Scientist: The target is gliding motility lipoprotein GldH from Apibacter: MKKIVSFFILVTFLSQCKNNYEFSEVKNINNTWLKTDTLKFNVKIKNPQEKKNINFIVRNNNEYPFMNIYFFVQIKKGDTIIQKMDTVNYNLSDVTGKWLGKGMGEVKEIYYRYKENFSFPKEGDYTISIVQGMRKDTLVGIEDFGVSIE

The starting minibinder is: SEELDEELEKEEITEEEEEFIKSVPAPMFFGEVLSEEQIEEELKELRLQYRLVRRLFAGKKVKAKN

Modelled complex:
Amino acid sequence: MKKIVSFFILVTFLSQCKNNYEFSEVKNINNTWLKTDTLKFNVKIKNPQEKKNINFIVRNNNEYPFMNIYFFVQIKKGDTIIQKMDTVNYNLSDVTGKWLGKGMGEVKEIYYRYKENFSFPKEGDYTISIVQGMRKDTLVGIEDFGVSIE
Amino acid sequence: SEELDEELEKEEITEEEEEFIKSVPAPMFFGEVLSEEQIEEELKELRLQYRLVRRLFAGKKVKAKN
């Protein structure tokens, strides 16, 4: 009885520990993000019956001048809007200026949960579009931006 | 560009969109708060950026692309 229960728990735990993103991509912004730059992530959804978690990955350096970061977000399938234009606001530092992201050196990485248990209505190709929402023609201090779906 | 900003200023913003725009807080450094004049300038810039993003997400042409 104990060994059967232990095996079941271990198998379940190993399945949960697998880093098996349905989608994962990071785009190199290289420190300069223009207000006209749209990041587009082309995502293929294979099992729409399963709800998905959508994460954003942000990597900043010490030149980033703000405590927070805004993004404009849209999700489309072809011409069909799946997620109408959305704005999200995330903290990159605490009020003392300490970066919340992780890393050894000047570049820090942080994950944000954009959507929890999101339903994609059909199998197929989606476009997740991201534009920086800070009130700057050129936003300095972001090295990379990524999307992962699990 | 100055030309793009002039084009964007002609686009209308609905009341719903204006409420969305006004909900965006100003950037903060170490607890500093913007003056009323600074807030109005930031809102002006945000309205222009909102129009730009609405155009970008609709797939329309943008002259000031990098």

Colleague: Every structure and outcome here is computed, with no experimental confirmation.

Scientist: Take F29Y/F57H. Binder Phe29 touches target Pro65 and Phe66, while Phe57, in the third helix, covers target Phe72, Val73, Gln74, Met85, Ser129 and Val131. True or false: predicted binding changes very little from the baseline, our best design so far.

Colleague: False; it deteriorates. Tyr29 keeps only Phe66, and His57 only Gln74 and Met85. A smaller, polar ring probably suits that largely hydrophobic patch poorly, though either swap could contribute.

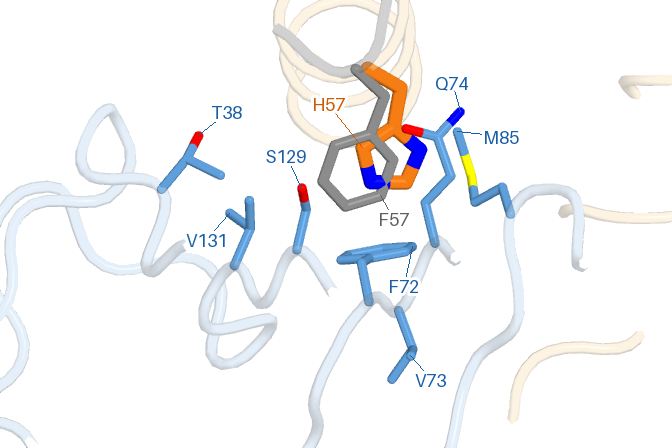
F57H by target Phe72, Gln74 and Met85, with the old side chain gray, the new one orange and target residues blue. Only one of the repeated predictions is pictured each time, with dashes for its possible hydrogen bonds; the text goes by what most predictions agree on, which may be fewer bonds.

Scientist: In the binder's second helix, Phe20 rests against target Thr87. Which way does predicted binding move with F20L?

Colleague: Nowhere; it stays about flat. Leu20 only grazes Thr87, while small contacts form elsewhere and may compensate. We keep the baseline.

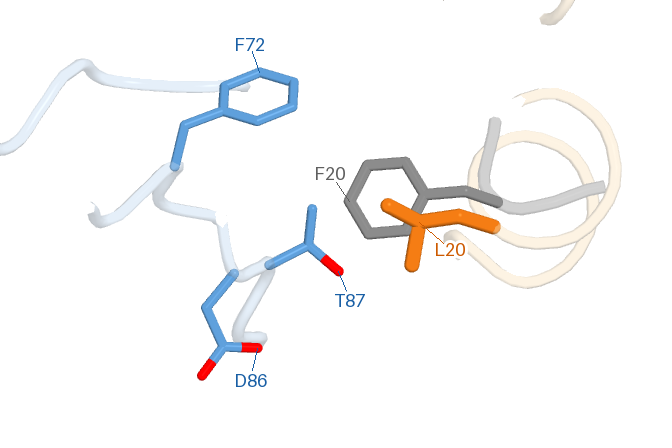
F20L near target Phe72, Asp86 and Thr87.

Scientist: Is F57M, replacing the ring over target Phe72, Met85 and Val131, a predicted improvement?

Colleague: No, it's on par, so Phe57 stays. Methionine reaches the same target residues, suggesting that a long, flexible hydrophobic chain can stand in for the ring.

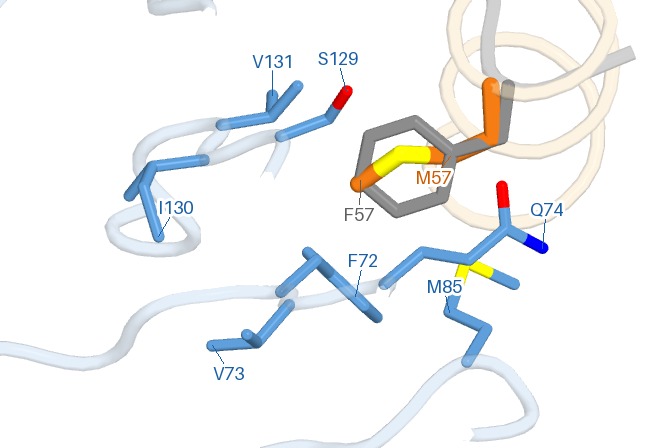
F57M among target Phe72, Gln74, Met85 and Val131.

Scientist: Binder Pro27 lies against target Phe66, Met134 and Arg135, and Leu56 against target Thr36. Where does predicted affinity go with P27L/L56F?

Colleague: Sharply downward. The binder has no reliable placement, so there are no new contacts to interpret. Both swaps add bulk at the interface, and either might disrupt the fit.

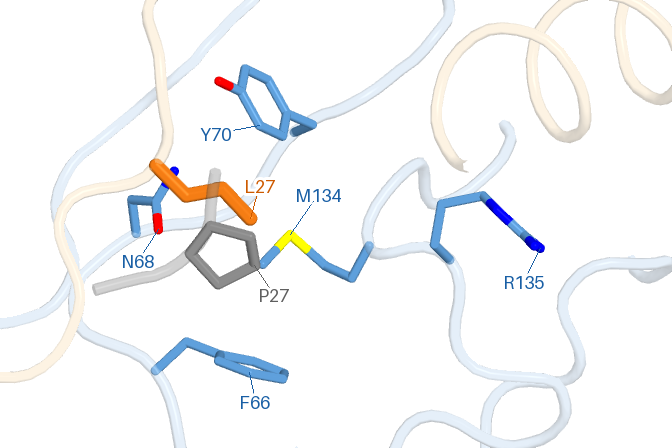
P27L with target Phe66, Tyr70, Met134 and Arg135.

Scientist: Binder Pro25 touches target Tyr70 and makes a backbone hydrogen bond to target Arg135. Is P25L predicted to bind less well than the baseline?

Colleague: No, it binds better in the prediction and becomes the baseline. The binder shifts, setting Leu25 against target Phe72 and Thr87, while binder Met28 gains packing and a backbone hydrogen bond with Tyr70. Removing proline's backbone constraint may allow a better seating, despite a lost salt bridge from binder Asp5 to target Lys35.

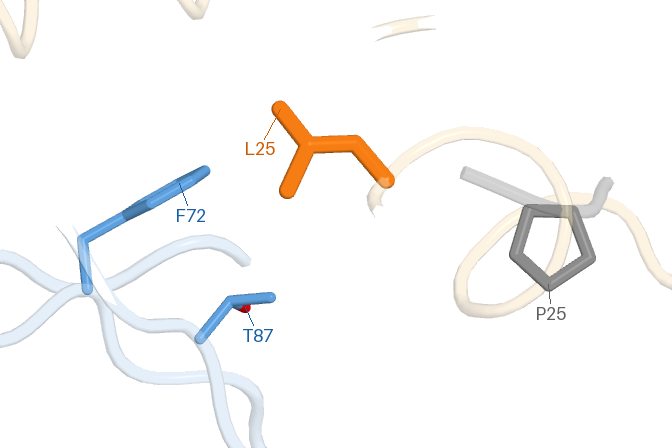
P25L by target Phe72 and Thr87, with the old binder overlaid on the new pose.

Scientist: Binder Thr14 sits in a loop without lasting target contact, and Phe20 now just brushes target Met85. Would you call T14D/F20Y a predicted gain or loss?

Colleague: Seemingly a gain, and both swaps carry forward. Tyr20 hydrogen bonds to target Thr87 and the backbone of Met85, while Asp14 makes no steady contact. The added hydroxyl is a tempting explanation, but this pair cannot establish it.

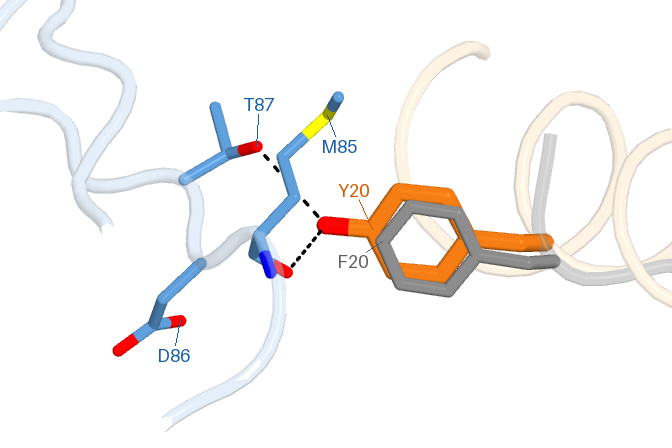
F20Y beside target Met85, Asp86 and Thr87.

Scientist: Leu46, in the binder's third helix, only skims target Arg135. True or false: L46V changes predicted binding very little.

Colleague: False; it deteriorates greatly. Val46 loses that touch, binder Tyr20 loses its hydrogen bonds, and Leu25 leaves target Phe72. Leucine may support the binder's own packing, and beta-branched valine is less comfortable in a helix.

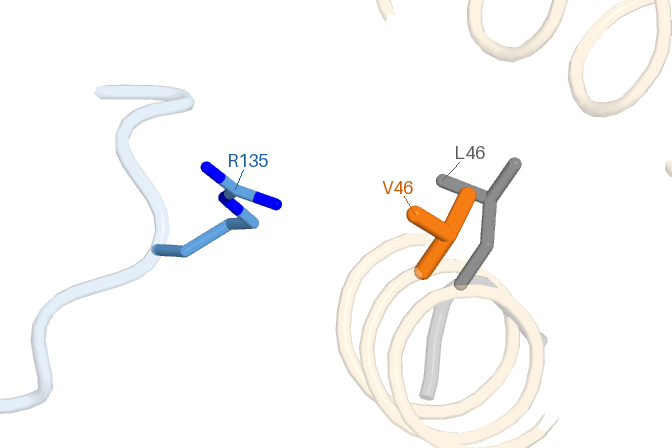
L46V near target Arg135.

Scientist: Binder Phe29 now meets target Tyr70, and Val53 meets target Phe72 and Met85. Which way does predicted binding move with F29Y/V53W?

Colleague: Far downward. Yet Tyr29 adds target Phe72, Gly133 and Arg135, with a hydrogen bond to the Gly133 backbone, and Trp53 adds target Val131. Binder Leu25, Met28 and Gln49 lose some packing, so the extra bulk may displace neighbors. More contacts need not mean a better fit.

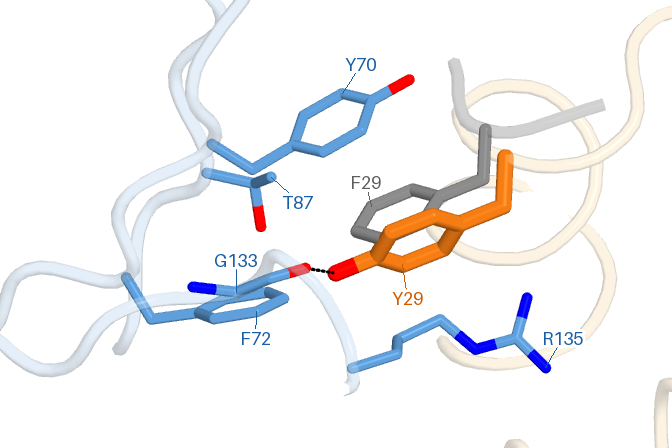
F29Y among target Tyr70, Phe72, Gly133 and Arg135.

Scientist: Binder Tyr50 leans on target Met85, and Val62, in a loop, on target Thr36. Is Y50S/V62F a predicted improvement?

Colleague: No, it's a long step backward, with no dependable pose. Serine could leave Met85 uncovered, or phenylalanine could crowd the loop; the pair doesn't tell us which.

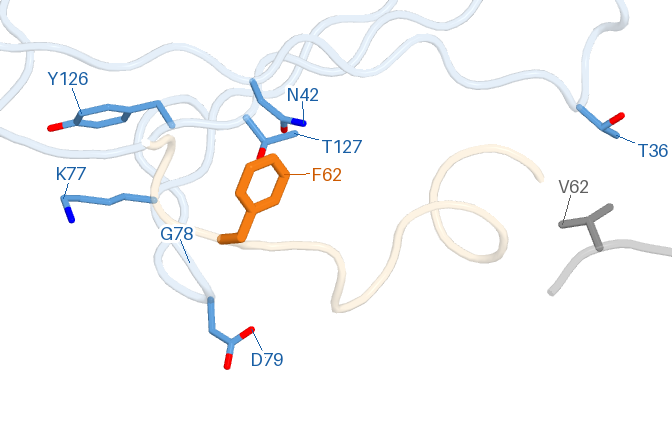
V62F near target Thr36, Lys77 and Tyr126, with the variant overlaid on the earlier pose.

Scientist: Binder Arg54 has a glancing contact with target Met85, and Leu56 sits against target Thr36 and Val131. Where does predicted affinity go with R54K/L56F?

Colleague: Steeply downward, and the binder finds no convincing position. Lysine preserves the charge, and both designs containing L56F fare this way, so I suspect the ring is too bulky there. That swap never appears alone, though.

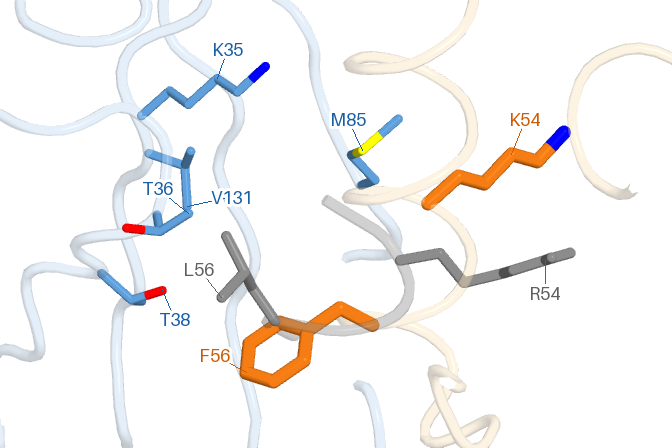
R54K/L56F with target Lys35, Thr36, Met85 and Val131.

Scientist: Binder Glu42 forms a salt bridge with target Arg135, and Leu56 packs against target Thr36 and Val131. Is E42Q/L56E predicted to bind less well?

Colleague: Yes, less well, and in a different pose. Gln42 still touches Arg135 but cannot pair charges, while Glu56 has no steady contact. Losing either the salt bridge or the hydrophobic packing could account for it.

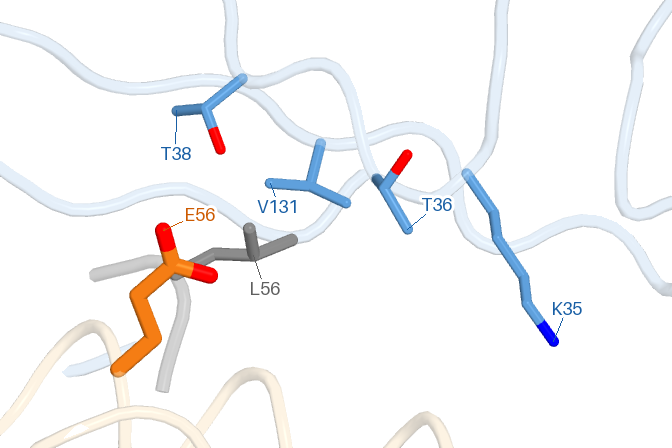
L56E near target Lys35, Thr36, Thr38 and Val131.

Scientist: Neither Val24 nor Pro27, in the binder's second helix, has a steady target contact now. Is V24I/P27A a predicted gain or loss?

Colleague: Seemingly a gain, giving us a new baseline. Ile24 reaches target Thr87, Ala27 brushes target Tyr70, and Tyr20 settles against target Met85, although Leu25 loses its packing and Met28 its hydrogen bond. Isoleucine's extra reach may help, as may replacing a proline in a helix; their effects aren't separated.

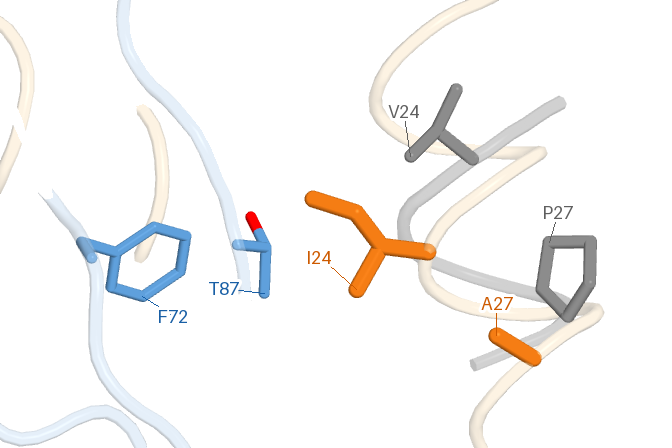
V24I/P27A with target Phe72 and Thr87.

Scientist: Binder Glu19, in the second helix, and Glu32, in a loop, make no lasting contact with the target. True or false: E19A/E32K changes predicted binding very little.

Colleague: True, so the baseline stands. Ala19 and Lys32 also stay clear of the target, which probably explains why the change in charge is tolerated.

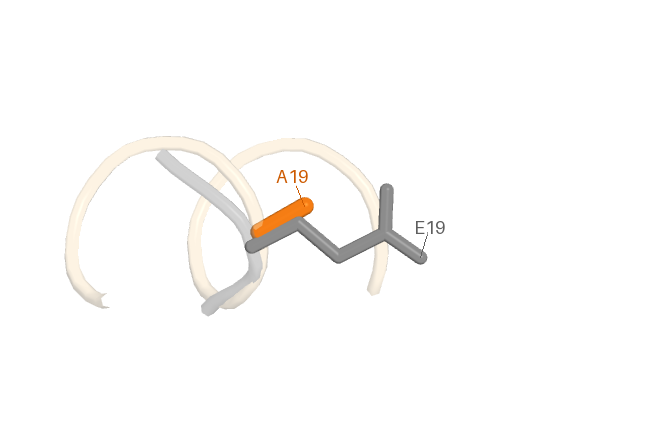
E19A, with no target residue close enough to draw.

Scientist: Binder Phe57 still covers its patch around target Phe72, now including Thr38, and Val62 grazes target Thr36. Which way does predicted binding move with F57I/V62N?

Colleague: A long way downward. Ile57 retains only target Gln74, Met85 and Ser129, and Asn62 makes no steady contact. Since methionine serves at 57, reach and shape may matter as well as hydrophobicity, although V62N could share the blame.

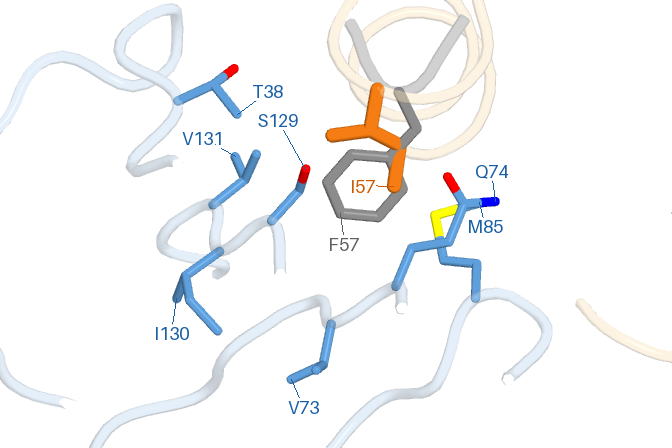
F57I by target Gln74, Met85, Ser129 and Val131.

Scientist: Binder Tyr20 hydrogen bonds to target Met85 and Thr87, while Phe30, in a loop, has no steady contact. Is Y20F/F30E a predicted improvement?

Colleague: No, it's on par, and we keep the baseline. Phe20 gives up the hydrogen bonds but lies along target Met85, Asp86 and Thr87, and Glu30 stays clear. Ring packing may make up for the hydroxyl, unless F30E is hiding a loss.

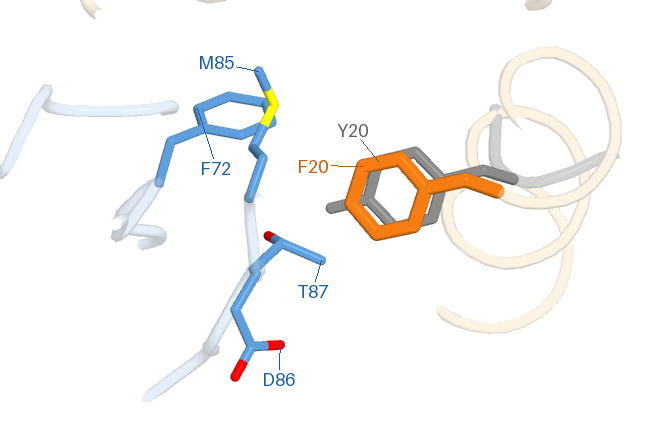
Y20F alongside target Met85, Asp86 and Thr87.

Scientist: Binder Ile24 contacts target Thr87, and Val53 contacts target Phe72 and Met85. Where does predicted affinity go with I24T/V53D?

Colleague: Far downward, leaving no trustworthy pose. Burying aspartate's charge against those hydrophobic residues would be costly, so it's my main suspect, but threonine also removes nonpolar surface at 24.

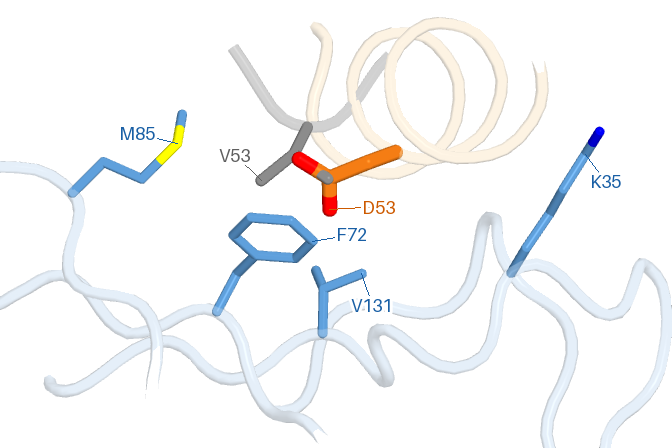
V53D near target Phe72, Met85 and Val131, with the variant overlaid on the earlier pose.

Scientist: Binder Tyr50 rests on target Met85, and Leu56 on target Thr36 and Val131. Is Y50L/L56D predicted to bind less well?

Colleague: Yes, much less well. The binder adopts another pose, with Leu50 on target Phe72 and Asp56 without a steady partner. This echoes the design with L56E, suggesting that an acid cannot replace leucine's packing, though both come with a second swap.

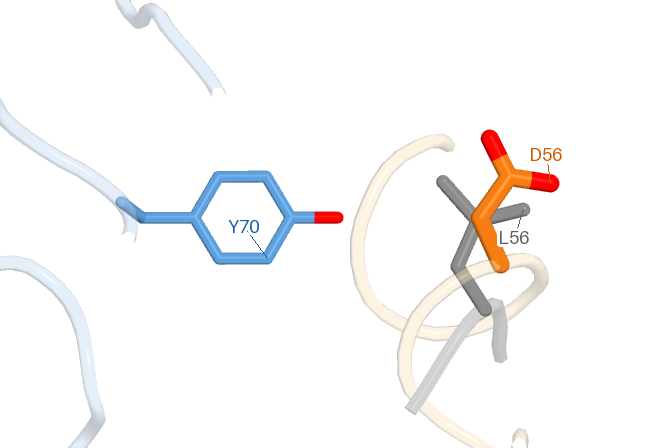
L56D with target Tyr70, showing the old binder overlaid on the new pose.

Scientist: Binder Phe30 has no lasting hold on the target. Is F30E alone a predicted gain or loss?

Colleague: Seemingly neither; it's a wash, and Phe30 stays. Glu30 makes no steady contact either. That makes it unlikely to hide a loss in Y20F/F30E, so Tyr20's hydroxyl appears dispensable in this baseline.

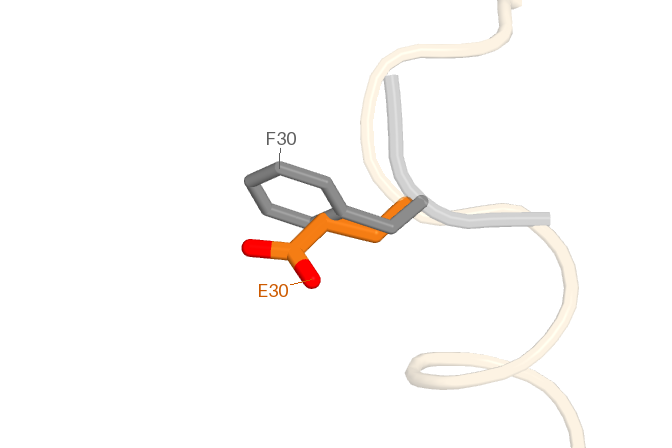
F30E, with no target residue near enough to draw.

Scientist: Which design comes out best overall?

Colleague: The one carrying T14D/F20Y/V24I/P25L/P27A, predicted to bind far better than the start and with a confident interface: SEELDEELEKEEIDEEEEEYIKSILAAMFFGEVLSEEQIEEELKELRLQYRLVRRLFAGKKVKAKN

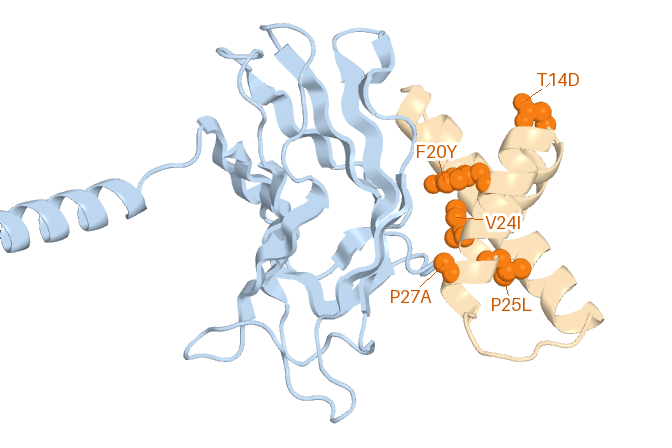
The final complex, with the target pale blue, the binder pale orange and side chains that differ from the start as orange spheres.

Scientist: So what does this target want from a binder?

Colleague: The predictions favor well-fitted hydrophobic side chains over the target's strands at Phe72, Met85 and Val131. In the binder's third helix, that means phenylalanine or methionine at 57, compact Val53, Tyr50 against Met85, and Leu52 and Leu56 by target Thr36. Leu46 is worth keeping despite its slight contact. On the polar side, binder Gln49 hydrogen bonds to the backbone of target Gly133, and Glu42 and Glu16 pair with target Arg135 and Lys84.

In the second helix, they favor an aromatic ring at 20 and Ile24 near target Thr87, Met28 on target Tyr70, and leucine and alanine in place of the prolines at 25 and 27. Binder positions 19, 30 and 32 appear tolerant. The things to avoid are valine at 46 and, judging from paired swaps, acids or large rings at 53 and 56, smaller side chains at 50, and histidine or isoleucine at 57.